# Fitting an antibody to the loops of a MIP18 family-like domain

This site on a MIP18 family-like domain-containing protein poses a mixed chemical problem. Prolines, leucines and tryptophans offer nonpolar surface, but acidic side chains and exposed loop backbone lie among them. A binder has to cover the greasy patches without leaving polar groups buried and unpaired.

Target sequence: MISKKDVLGELSLVIDPELNINIVDLGLIYDILIDQKKKSVEIVMTLTSPGCPLAIVFDEWVPNAAKKAAGVGEARVNLVWEPVWNPDKISENGKEELGILQ

Starting antibody Fv: VH: QVQLVQSGAEVKKPGSSVKVSCKASGYGATLLNAHWVRQAPGQGLEWIGYIIIGIDYIEYNQKFKDKATITADESTNTAYMELSSLRSEDTAVYYCARSILLALYWGQGTLVTVSS VL: DIQMTQSPSTLSASVGDRVTITCSASSSIWYAHWYQQKPGKAPKLLIYTTSYLASGVPARFSGSGSGTEFTLTISSLQPDDFATYYCHQRYSSPFTFGQGTKVEVK

Co-folded model of the target and the binder:
């Protein structure tokens, strides 16, 4: 059985090099849609700007990270722009890391 | 805290080139991105371009595409900007900056003076 | 390219005044960022993503806005606040700055 928690764990290892924080703590992951029969996941996520070059990069990095979770055979990114990201989406752990960096 | 330290002021003749360095320093510092911004004397800020070091992505303001060349050395946590074919109107303070959460954190600036 | 136009270009004010600087984007953006610069020094971050104060920035600074109109407000101007202020956008490359607003002693 594919676990949303396991997928999030693997995604938390993906660092946004433009923003200097992992994509889960940054609040870029809006949803993980699991198909247990096909053993596939769809990562519903956003970026902090629409012209970000990382859209192409995350199309590779995010599925590769998600496939490291147990039971995941296929993964893909679904990039969305609603709701618009804002700093309130940053996790409590991410806020602590940013406090240290600042 | 990570700090950006730029190379020292340069005095150059028209037609020459200059390479400005920007090194991230601090315990455990890793430079993941660098922006370059210029400020001509008495003028405002102009964005030149940036590099995202981990993916070798470089983007220029079209105005500076034939003037500036941005590079980085990941092993030394250092970004570089080279200005070619210098003219007197290239005289400015050149800043590097790194982005955290869409915000820029700036180096001290490097004055480049172009005069005959 | 998205142009950022600040108003006013120069503002004369006294300590204790409420100061408001506006920034108009030529097309809609998600956020504006604000920097303070004093002579001979690098710009310093004041506000990111429109309304969030950077670490160590006094509460008298605030930001607001959306779409094409953004404001920086200093509720009660202090001697340390005489400087030039720039708005900035990271929505679309090239990542442009406003032309600056110099806040000077009246």
């Amino acid at each position: 059985m594919i676990s949303k928690k396991d997928v999030l764990g693997e995604l938390s290892l993906v660092i946004d090099p433009e923003l200097n924080i992992n994509i889960v703590d940054l609040g870029l992951i809006y949803d993980i849609l699991i198909d247990q029969k096909k053993k596939s996941v769809e990562i519903v996520m956003t970026l902090t700007s629409p012209g970000c070059p990382l859209a192409i990069v995350f199309d590779e990095w995010v599925p590769n990270a998600a496939k490291k979770a147990a039971g995941v055979g296929e993964a893909r990114v679904n990039l969305v722009w609603e709701p618009v990201w804002n700093p309130d989406k940053i996790s409590e752990n991410g806020k602590e890391e940013l406090g240290i960096l600042q | 805290q990570v700090q950006l330290v730029q190379s020292g002021a340069e005095v150059k003749k028209p037609g020459s080139s200059v390479k400005v360095s920007c090194k991230a320093s601090g315990y455990g510092a890793t430079l993941l991105n660098a922006h370059w911004v210029r400020q001509a004397p008495g003028q405002g800020l102009e964005w030149i371009g940036y590099i995202i070091i981990g993916i070798d992505y470089i983007e220029y303001n079209q105005k500076f595409k034939d003037k500036a060349t941005i590079t980085a050395d990941e092993s030394t946590n250092t970004a570089y900007m080279e200005l070619s074919s210098l003219r007197s109107e290239d005289t400015a303070v050149y800043y590097c900056a790194r982005s955290i959460l869409l915000a820029l954190y700036w180096g001290q600036g490097t004055l480049v003076t172009v005069s005959s | 390219d998205i142009q950022m136009t600040q108003s006013p270009s120069t503002l004369s004010a006294s300590v204790g005044d409420r100061v408001t600087i506006t920034c108009s984007a030529s097309s809609s953006i998600w956020y504006a960022h604000w920097y303070q610069q004093k002579p001979g020094k690098a710009p310093k971050l004041l506000i990111y993503t429109t309304s969030y104060l950077a670490s160590g920035v006094p509460a008298r600074f605030s930001g607001s806005g959306s779409g094409t109109e953004f404001t920086l407000t200093i509720s009660s101007l202090q001697p340390d606040d005489f400087a030039t202020y720039y708005c900035h956008q990271r929505y679309s490359s090239p990542f442009t700055f406003g032309q600056g607003t110099k806040v000077e002693v009246k």

Every structure and binding effect here is computed, so however plausible it looks, it remains a prediction with no measurement behind it. The prefixes H: and L: mark the antibody's heavy and light chains, target residues have no prefix, and numbering runs sequentially along each chain. Each round is built on and compared with the baseline, the best design so far.

## The rim around E18 and P50

Round 1 pairs H:Y50->I with L:Y91->R. The heavy-chain tyrosine, in CDR-H2, rests against E18, while the light-chain one, in CDR-L3, lies on P50. The variant is far less likely to bind, by the model, and is dropped. No reliable pose emerges, so there are no new contacts to read. Losing both rings may remove too much support, but the blame cannot be divided.

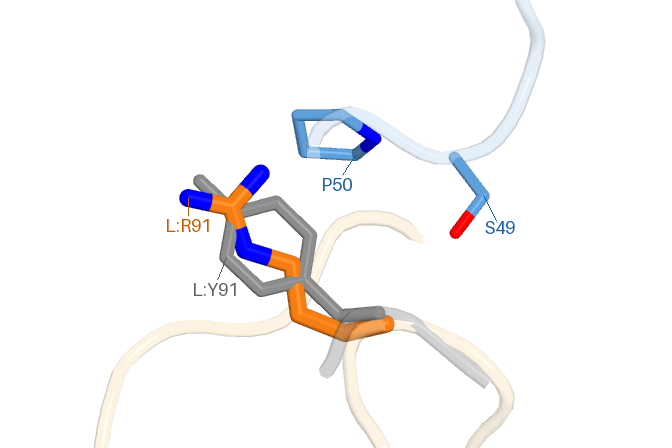
L:Y91->R near S49 and P50, with the old side chain in gray, the new one in orange and target residues in blue. Here and below, any dashes link polar atoms that lie close in one sampled model; the text goes by what most predictions agree on, which may be fewer bonds.

Round 2 makes H:D56->G in CDR-H2 and H:S99->Y in CDR-H3. The aspartate has no lasting contact with the target, and the serine only grazes E18. Predicted affinity is higher, and this becomes the baseline. H:G56 makes no contact either, but H:Y99 lies against L19, H:L101 reaches I21, and H:L102 meets W85 and P87. The extra packing could explain the gain, as could a more flexible CDR-H2 with less negative charge.

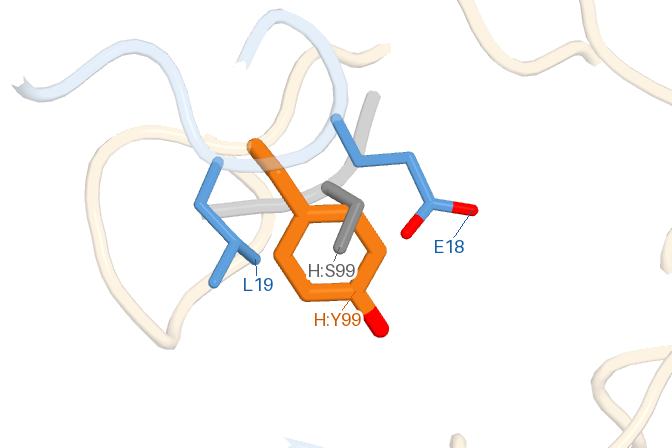
H:S99->Y beside E18 and L19.

Round 3 combines H:Y50->I with the framework swap L:Y48->M. In this baseline H:Y50 both leans on E18 and hydrogen-bonds to it, and L:Y48 touches P87. The pair underperforms in silico and is discarded. The isoleucine only brushes E18, the methionine loses P87, and the pose shifts. Some contacts form elsewhere, but H:N33 and H:L101 lose hydrogen bonds to the backbone of P17 and L19, suggesting a poorer fit along that loop.

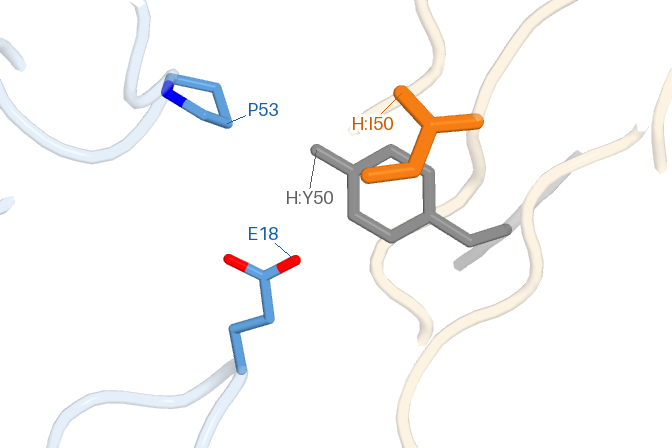
H:Y50->I with E18 and P53.

## CDR-H1 and the CDR-H3 loop

Round 4 brings H:G28->R in CDR-H1 and H:L102->D in CDR-H3. The glycine makes no regular contact, whereas the leucine sits against W85 and P87. Together the swaps are expected to enhance affinity, and both enter the baseline. Neither new side chain holds the target steadily. H:I55 gains P17, while H:L32 and H:N33 lose it and H:Y50 gives up its hydrogen bond to E18. These contacts do not explain the improvement.

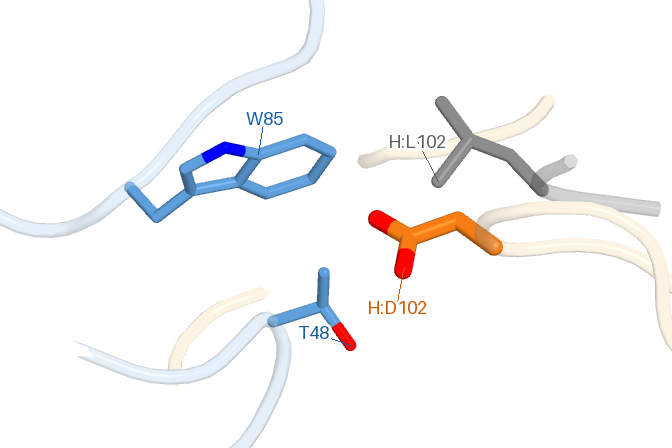
H:L102->D near T48 and W85, with the old binder laid onto the new pose.

Round 5 tests H:T30->K, at a CDR-H1 position that stays clear of the target. Predicted affinity is essentially unchanged, so the baseline keeps threonine. The lysine finds no partner, and its charge presumably just faces solvent.

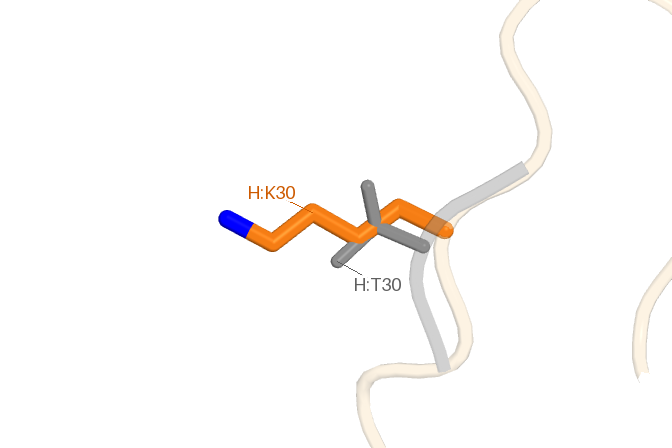
H:T30->K, with no target residue close enough to draw.

## The patches at P53 and W85 to D88

Round 6 introduces H:Y57->R and L:Y52->K. H:Y57, in CDR-H2, covers P53, while L:Y52, in CDR-L2, lies along P87 and D88 and hydrogen-bonds to the latter. This design is expected to be a much weaker binder and is set aside. The arginine moves to I56, and the lysine retains P87 and forms a salt bridge with D88. An exposed ion pair may be poor compensation for flat rings against prolines, though either swap could dominate.

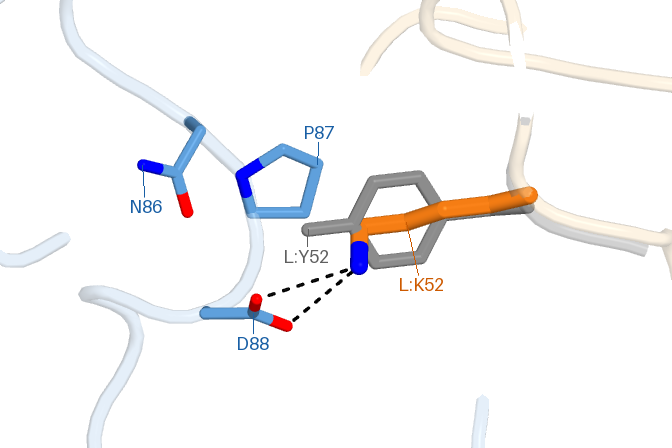
L:Y52->K beside N86, P87 and D88.

Round 7 joins H:L101->P to L:Y31->E. The leucine lightly contacts L19, W85, I90 and L98, and the CDR-L1 tyrosine lies against V84 and W85, hydrogen-bonding to the W85 backbone. Predicted affinity falls sharply, and the baseline stands. Proline touches L19 and L98, glutamate merely skims V84, and L:Y52 slips off P87. The lost backbone bond is a plausible cause, as is the constraint that proline puts on CDR-H3.

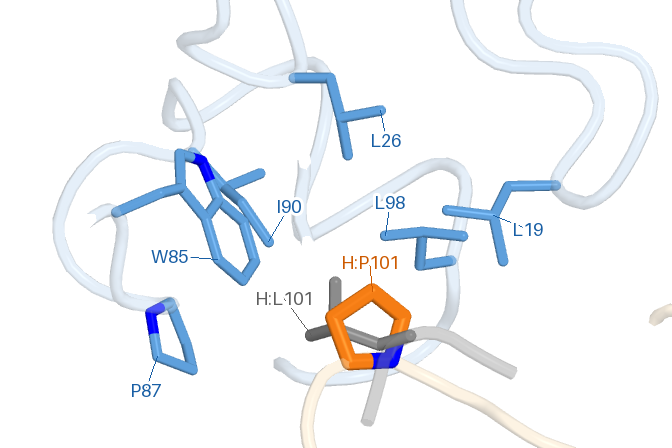
H:L101->P among L19, L26, W85, P87, I90 and L98.

## Around the E18 side chain

Round 8 makes H:Y50->I alone, at a point where the tyrosine only grazes E18 and P53. The swap is expected to reduce affinity and is not kept. Isoleucine retains a faint contact with E18 but none with P53, and L:R90 gains a backbone hydrogen bond with S49. Even a lightly engaged tyrosine seems to fill this space better than a shorter, branched side chain.

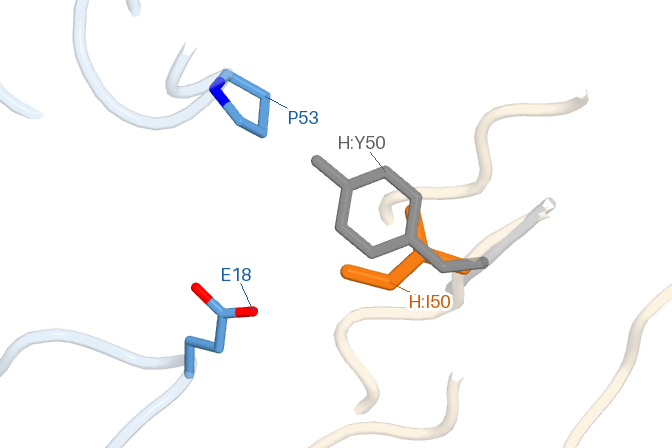
H:Y50->I next to E18 and P53.

Round 9 is the reversion H:Y99->S, removing a ring that presses against E18 and L19. It outperforms the baseline in silico and replaces it. Serine makes only light contact with those residues, so the gain may come from relieving crowding around E18. This also hints that H:D56->G was the useful half of round 2, although the background has changed since then.

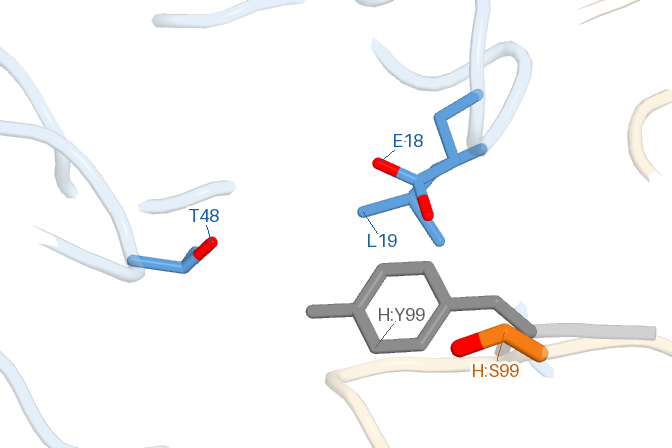
H:Y99->S near E18, L19 and T48.

Round 10 tries H:N33->F in CDR-H1, where the asparagine sits against E18 and hydrogen-bonds to its backbone. By the model, binding becomes far less likely, and asparagine stays. The ring contacts E18 and P53 but cannot supply that bond. H:S99 gains a hydrogen bond to E18, yet H:L32 loses L19 and H:I52 loses P17 and E18. The likely cost is an unpaired backbone group, along with bulk that displaces the neighbors.

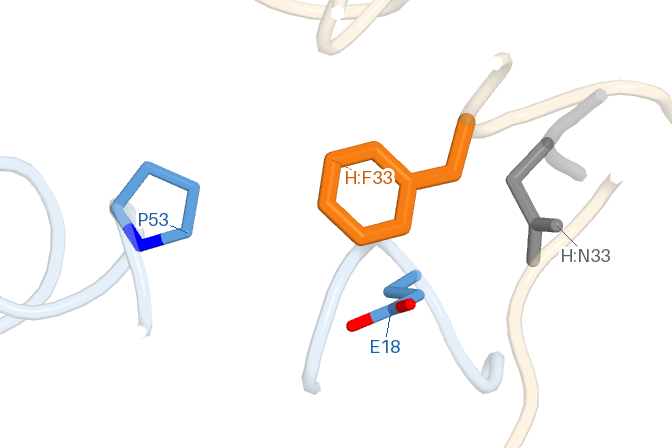
H:N33->F against E18 and P53.

Round 11 couples L:Y48->W with L:R90->K. The framework tyrosine skims P87 and I100, and the CDR-L3 arginine forms a salt bridge with E18. The variant performs about equally in silico and is not adopted. Lysine preserves the bridge, and tryptophan settles against P87, I100 and the target's L101. H:S99 bonds to E18, while H:L101 trades I90 and L98 for L19. Gains and losses may simply cancel.

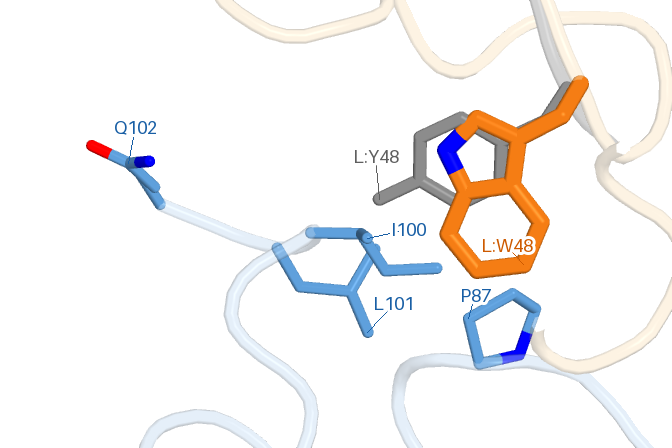
L:Y48->W near the target's P87, I100, L101 and Q102.

Round 12 makes H:I52->H and H:S99->W. The CDR-H2 isoleucine rests on P17 and E18, and the serine lightly meets E18 and L19. Predicted affinity is much lower, and both swaps are dropped. Histidine keeps the same partners, but tryptophan finds no stable contact, H:N33 loses its bond to the E18 backbone, and H:I55 shifts from W61 to V57. Crowding at H:99 would agree with round 9, though the histidine may share the blame.

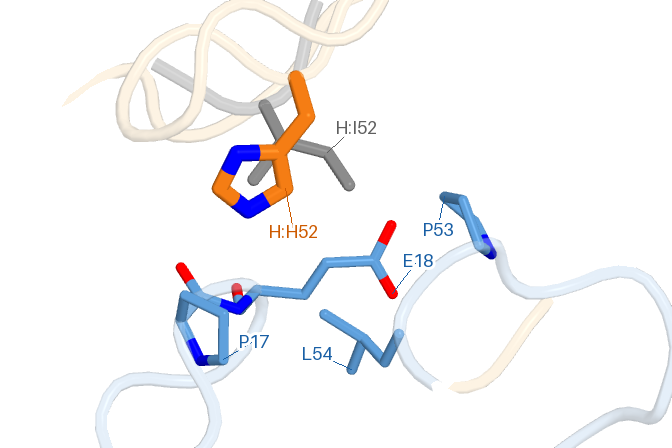
H:I52->H with P17, E18, P53 and L54.

## The pocket lined by W85, I90 and L98

Round 13 tests H:L101->R alone, replacing a leucine nestled against W85, I90 and L98. The result is expected to be a weaker binder, so leucine remains. Arginine still reaches I90 and L98 but loses W85 and forms no salt bridge. An unpaired charge probably suits this nonpolar pocket poorly.

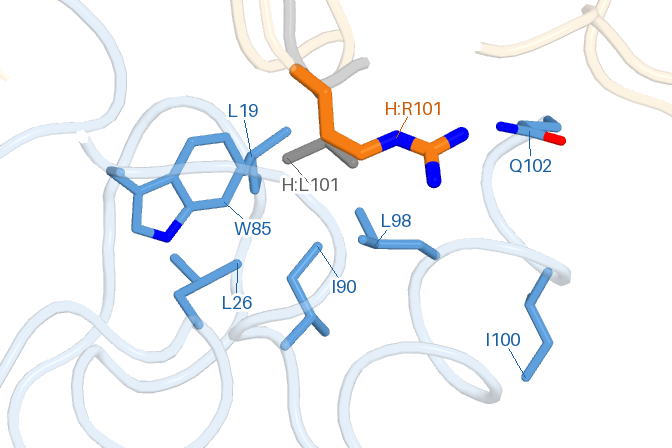
H:L101->R among L19, L26, W85, I90, L98, I100 and Q102.

Round 14 combines H:L101->F with L:Y31->T. The leucine occupies the same pocket, while the tyrosine touches V84 and N86 and bonds to the W85 backbone. This pair underperforms in silico and is not carried forward. Phenylalanine keeps the leucine's partners and adds L19, L26 and T48, but threonine falls out of contact. Losing the tyrosine may outweigh a fuller pocket, or the phenyl ring may itself fit too tightly.

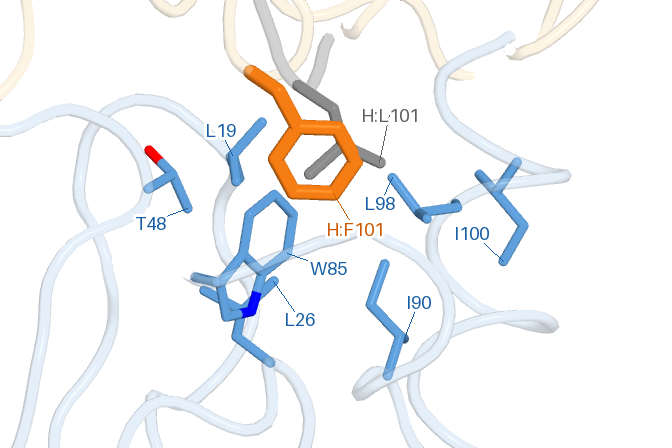
H:L101->F among L19, L26, T48, W85, I90, L98 and I100.

## The surface from T48 to V84

Round 15 makes H:D102->E and L:W30->N. The aspartate brushes T48 and S49, and the CDR-L1 tryptophan spreads across T48, S49, P50, W81 and V84. The model makes this variant less likely to bind, leaving the baseline in place. Glutamate hydrogen-bonds to S49 and asparagine to the T48 backbone, but these bonds apparently cannot replace the broad cover of an indole ring.

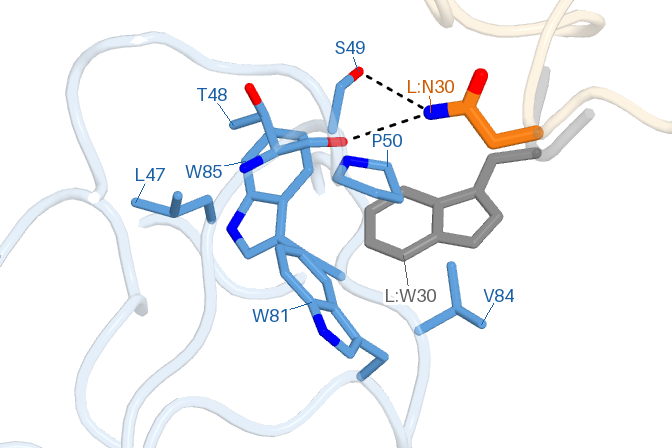
L:W30->N facing T48, S49, P50, W81 and V84.

Round 16 pairs H:I55->V with L:W30->Y. The CDR-H2 isoleucine touches P17 and W61, and the tryptophan spans the patch just described. These swaps are expected to reduce affinity, and neither is kept. Valine retains both partners and H:I52 gains L54, while tyrosine holds only P50 and V84. The smaller ring is the likelier cause, though the trimmed H:55 side chain may contribute.

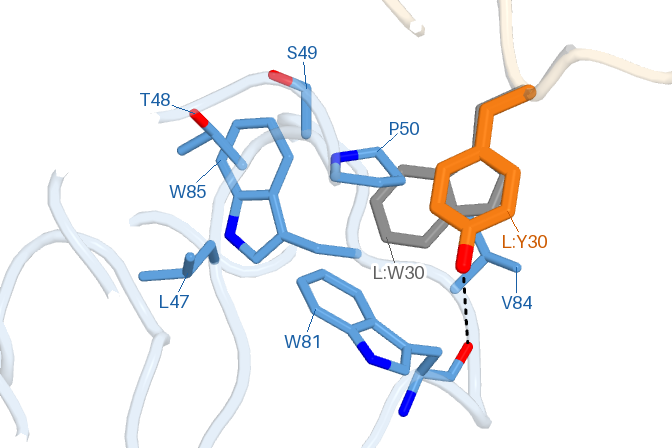
L:W30->Y facing T48, S49, P50, W81 and V84.

Round 17 applies L:W30->S and L:Y52->K, replacing the same tryptophan and the tyrosine that covers P87 and bonds to D88. Predicted affinity is lower, and the baseline holds. Serine scarcely reaches V84, lysine bridges to D88 without covering P87, and H:R28 picks up I100. Again, lost aromatic surface seems to outweigh a new ion pair.

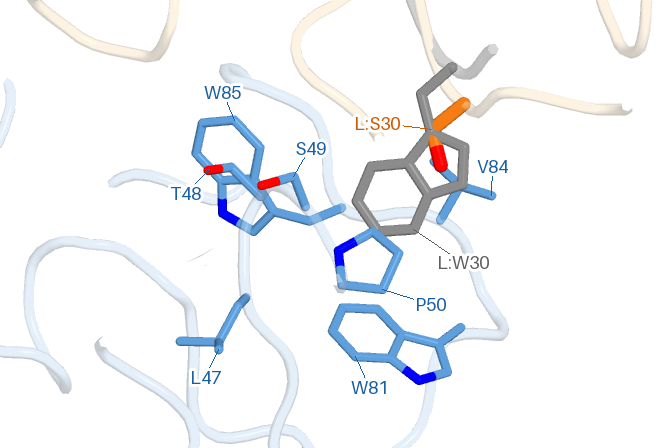
L:W30->S facing T48, S49, P50, W81 and V84.

## The whole interface

The best design is the baseline from round 9, which carries H:G28->R, H:D56->G and H:L102->D, with H:S99 restored.

Final sequence: VH: QVQLVQSGAEVKKPGSSVKVSCKASGYRATLLNAHWVRQAPGQGLEWIGYIIIGIGYIEYNQKFKDKATITADESTNTAYMELSSLRSEDTAVYYCARSILDALYWGQGTLVTVSS VL: DIQMTQSPSTLSASVGDRVTITCSASSSIWYAHWYQQKPGKAPKLLIYTTSYLASGVPARFSGSGSGTEFTLTISSLQPDDFATYYCHQRYSSPFTFGQGTKVEVK

It is expected to be a much stronger binder than the start, and its interface is modelled with confidence. In that model H:R28 forms a salt bridge with E97, a possible benefit that was not evident in round 4.

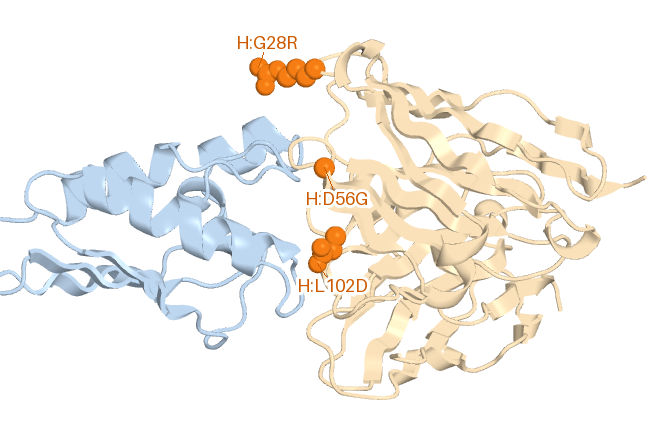
The final complex, with the target in pale blue, the binder in pale orange and side chains that differ from the start as orange spheres.

Around E18, the predictions favor a compact backbone hydrogen-bond partner at H:N33, a positive charge at L:90, tyrosine at H:50 and a small residue at H:99. The pocket of W85, I90 and L98 favors nonpolar H:L101 over arginine. Evidence from paired swaps also points to a broad L:W30 over P50 and W81, L:Y31 reaching the W85 backbone, tyrosines at H:57, L:52 and L:91 against the prolines, and aliphatic H:I52 and H:I55 by P17.

The predictions argue against crowding E18, putting charge in the nonpolar pocket, and trading well-seated aromatic rings for isolated hydrogen bonds or salt bridges. They favor keeping that core intact, with the retained changes falling at positions that have little direct contact or lie at its edge.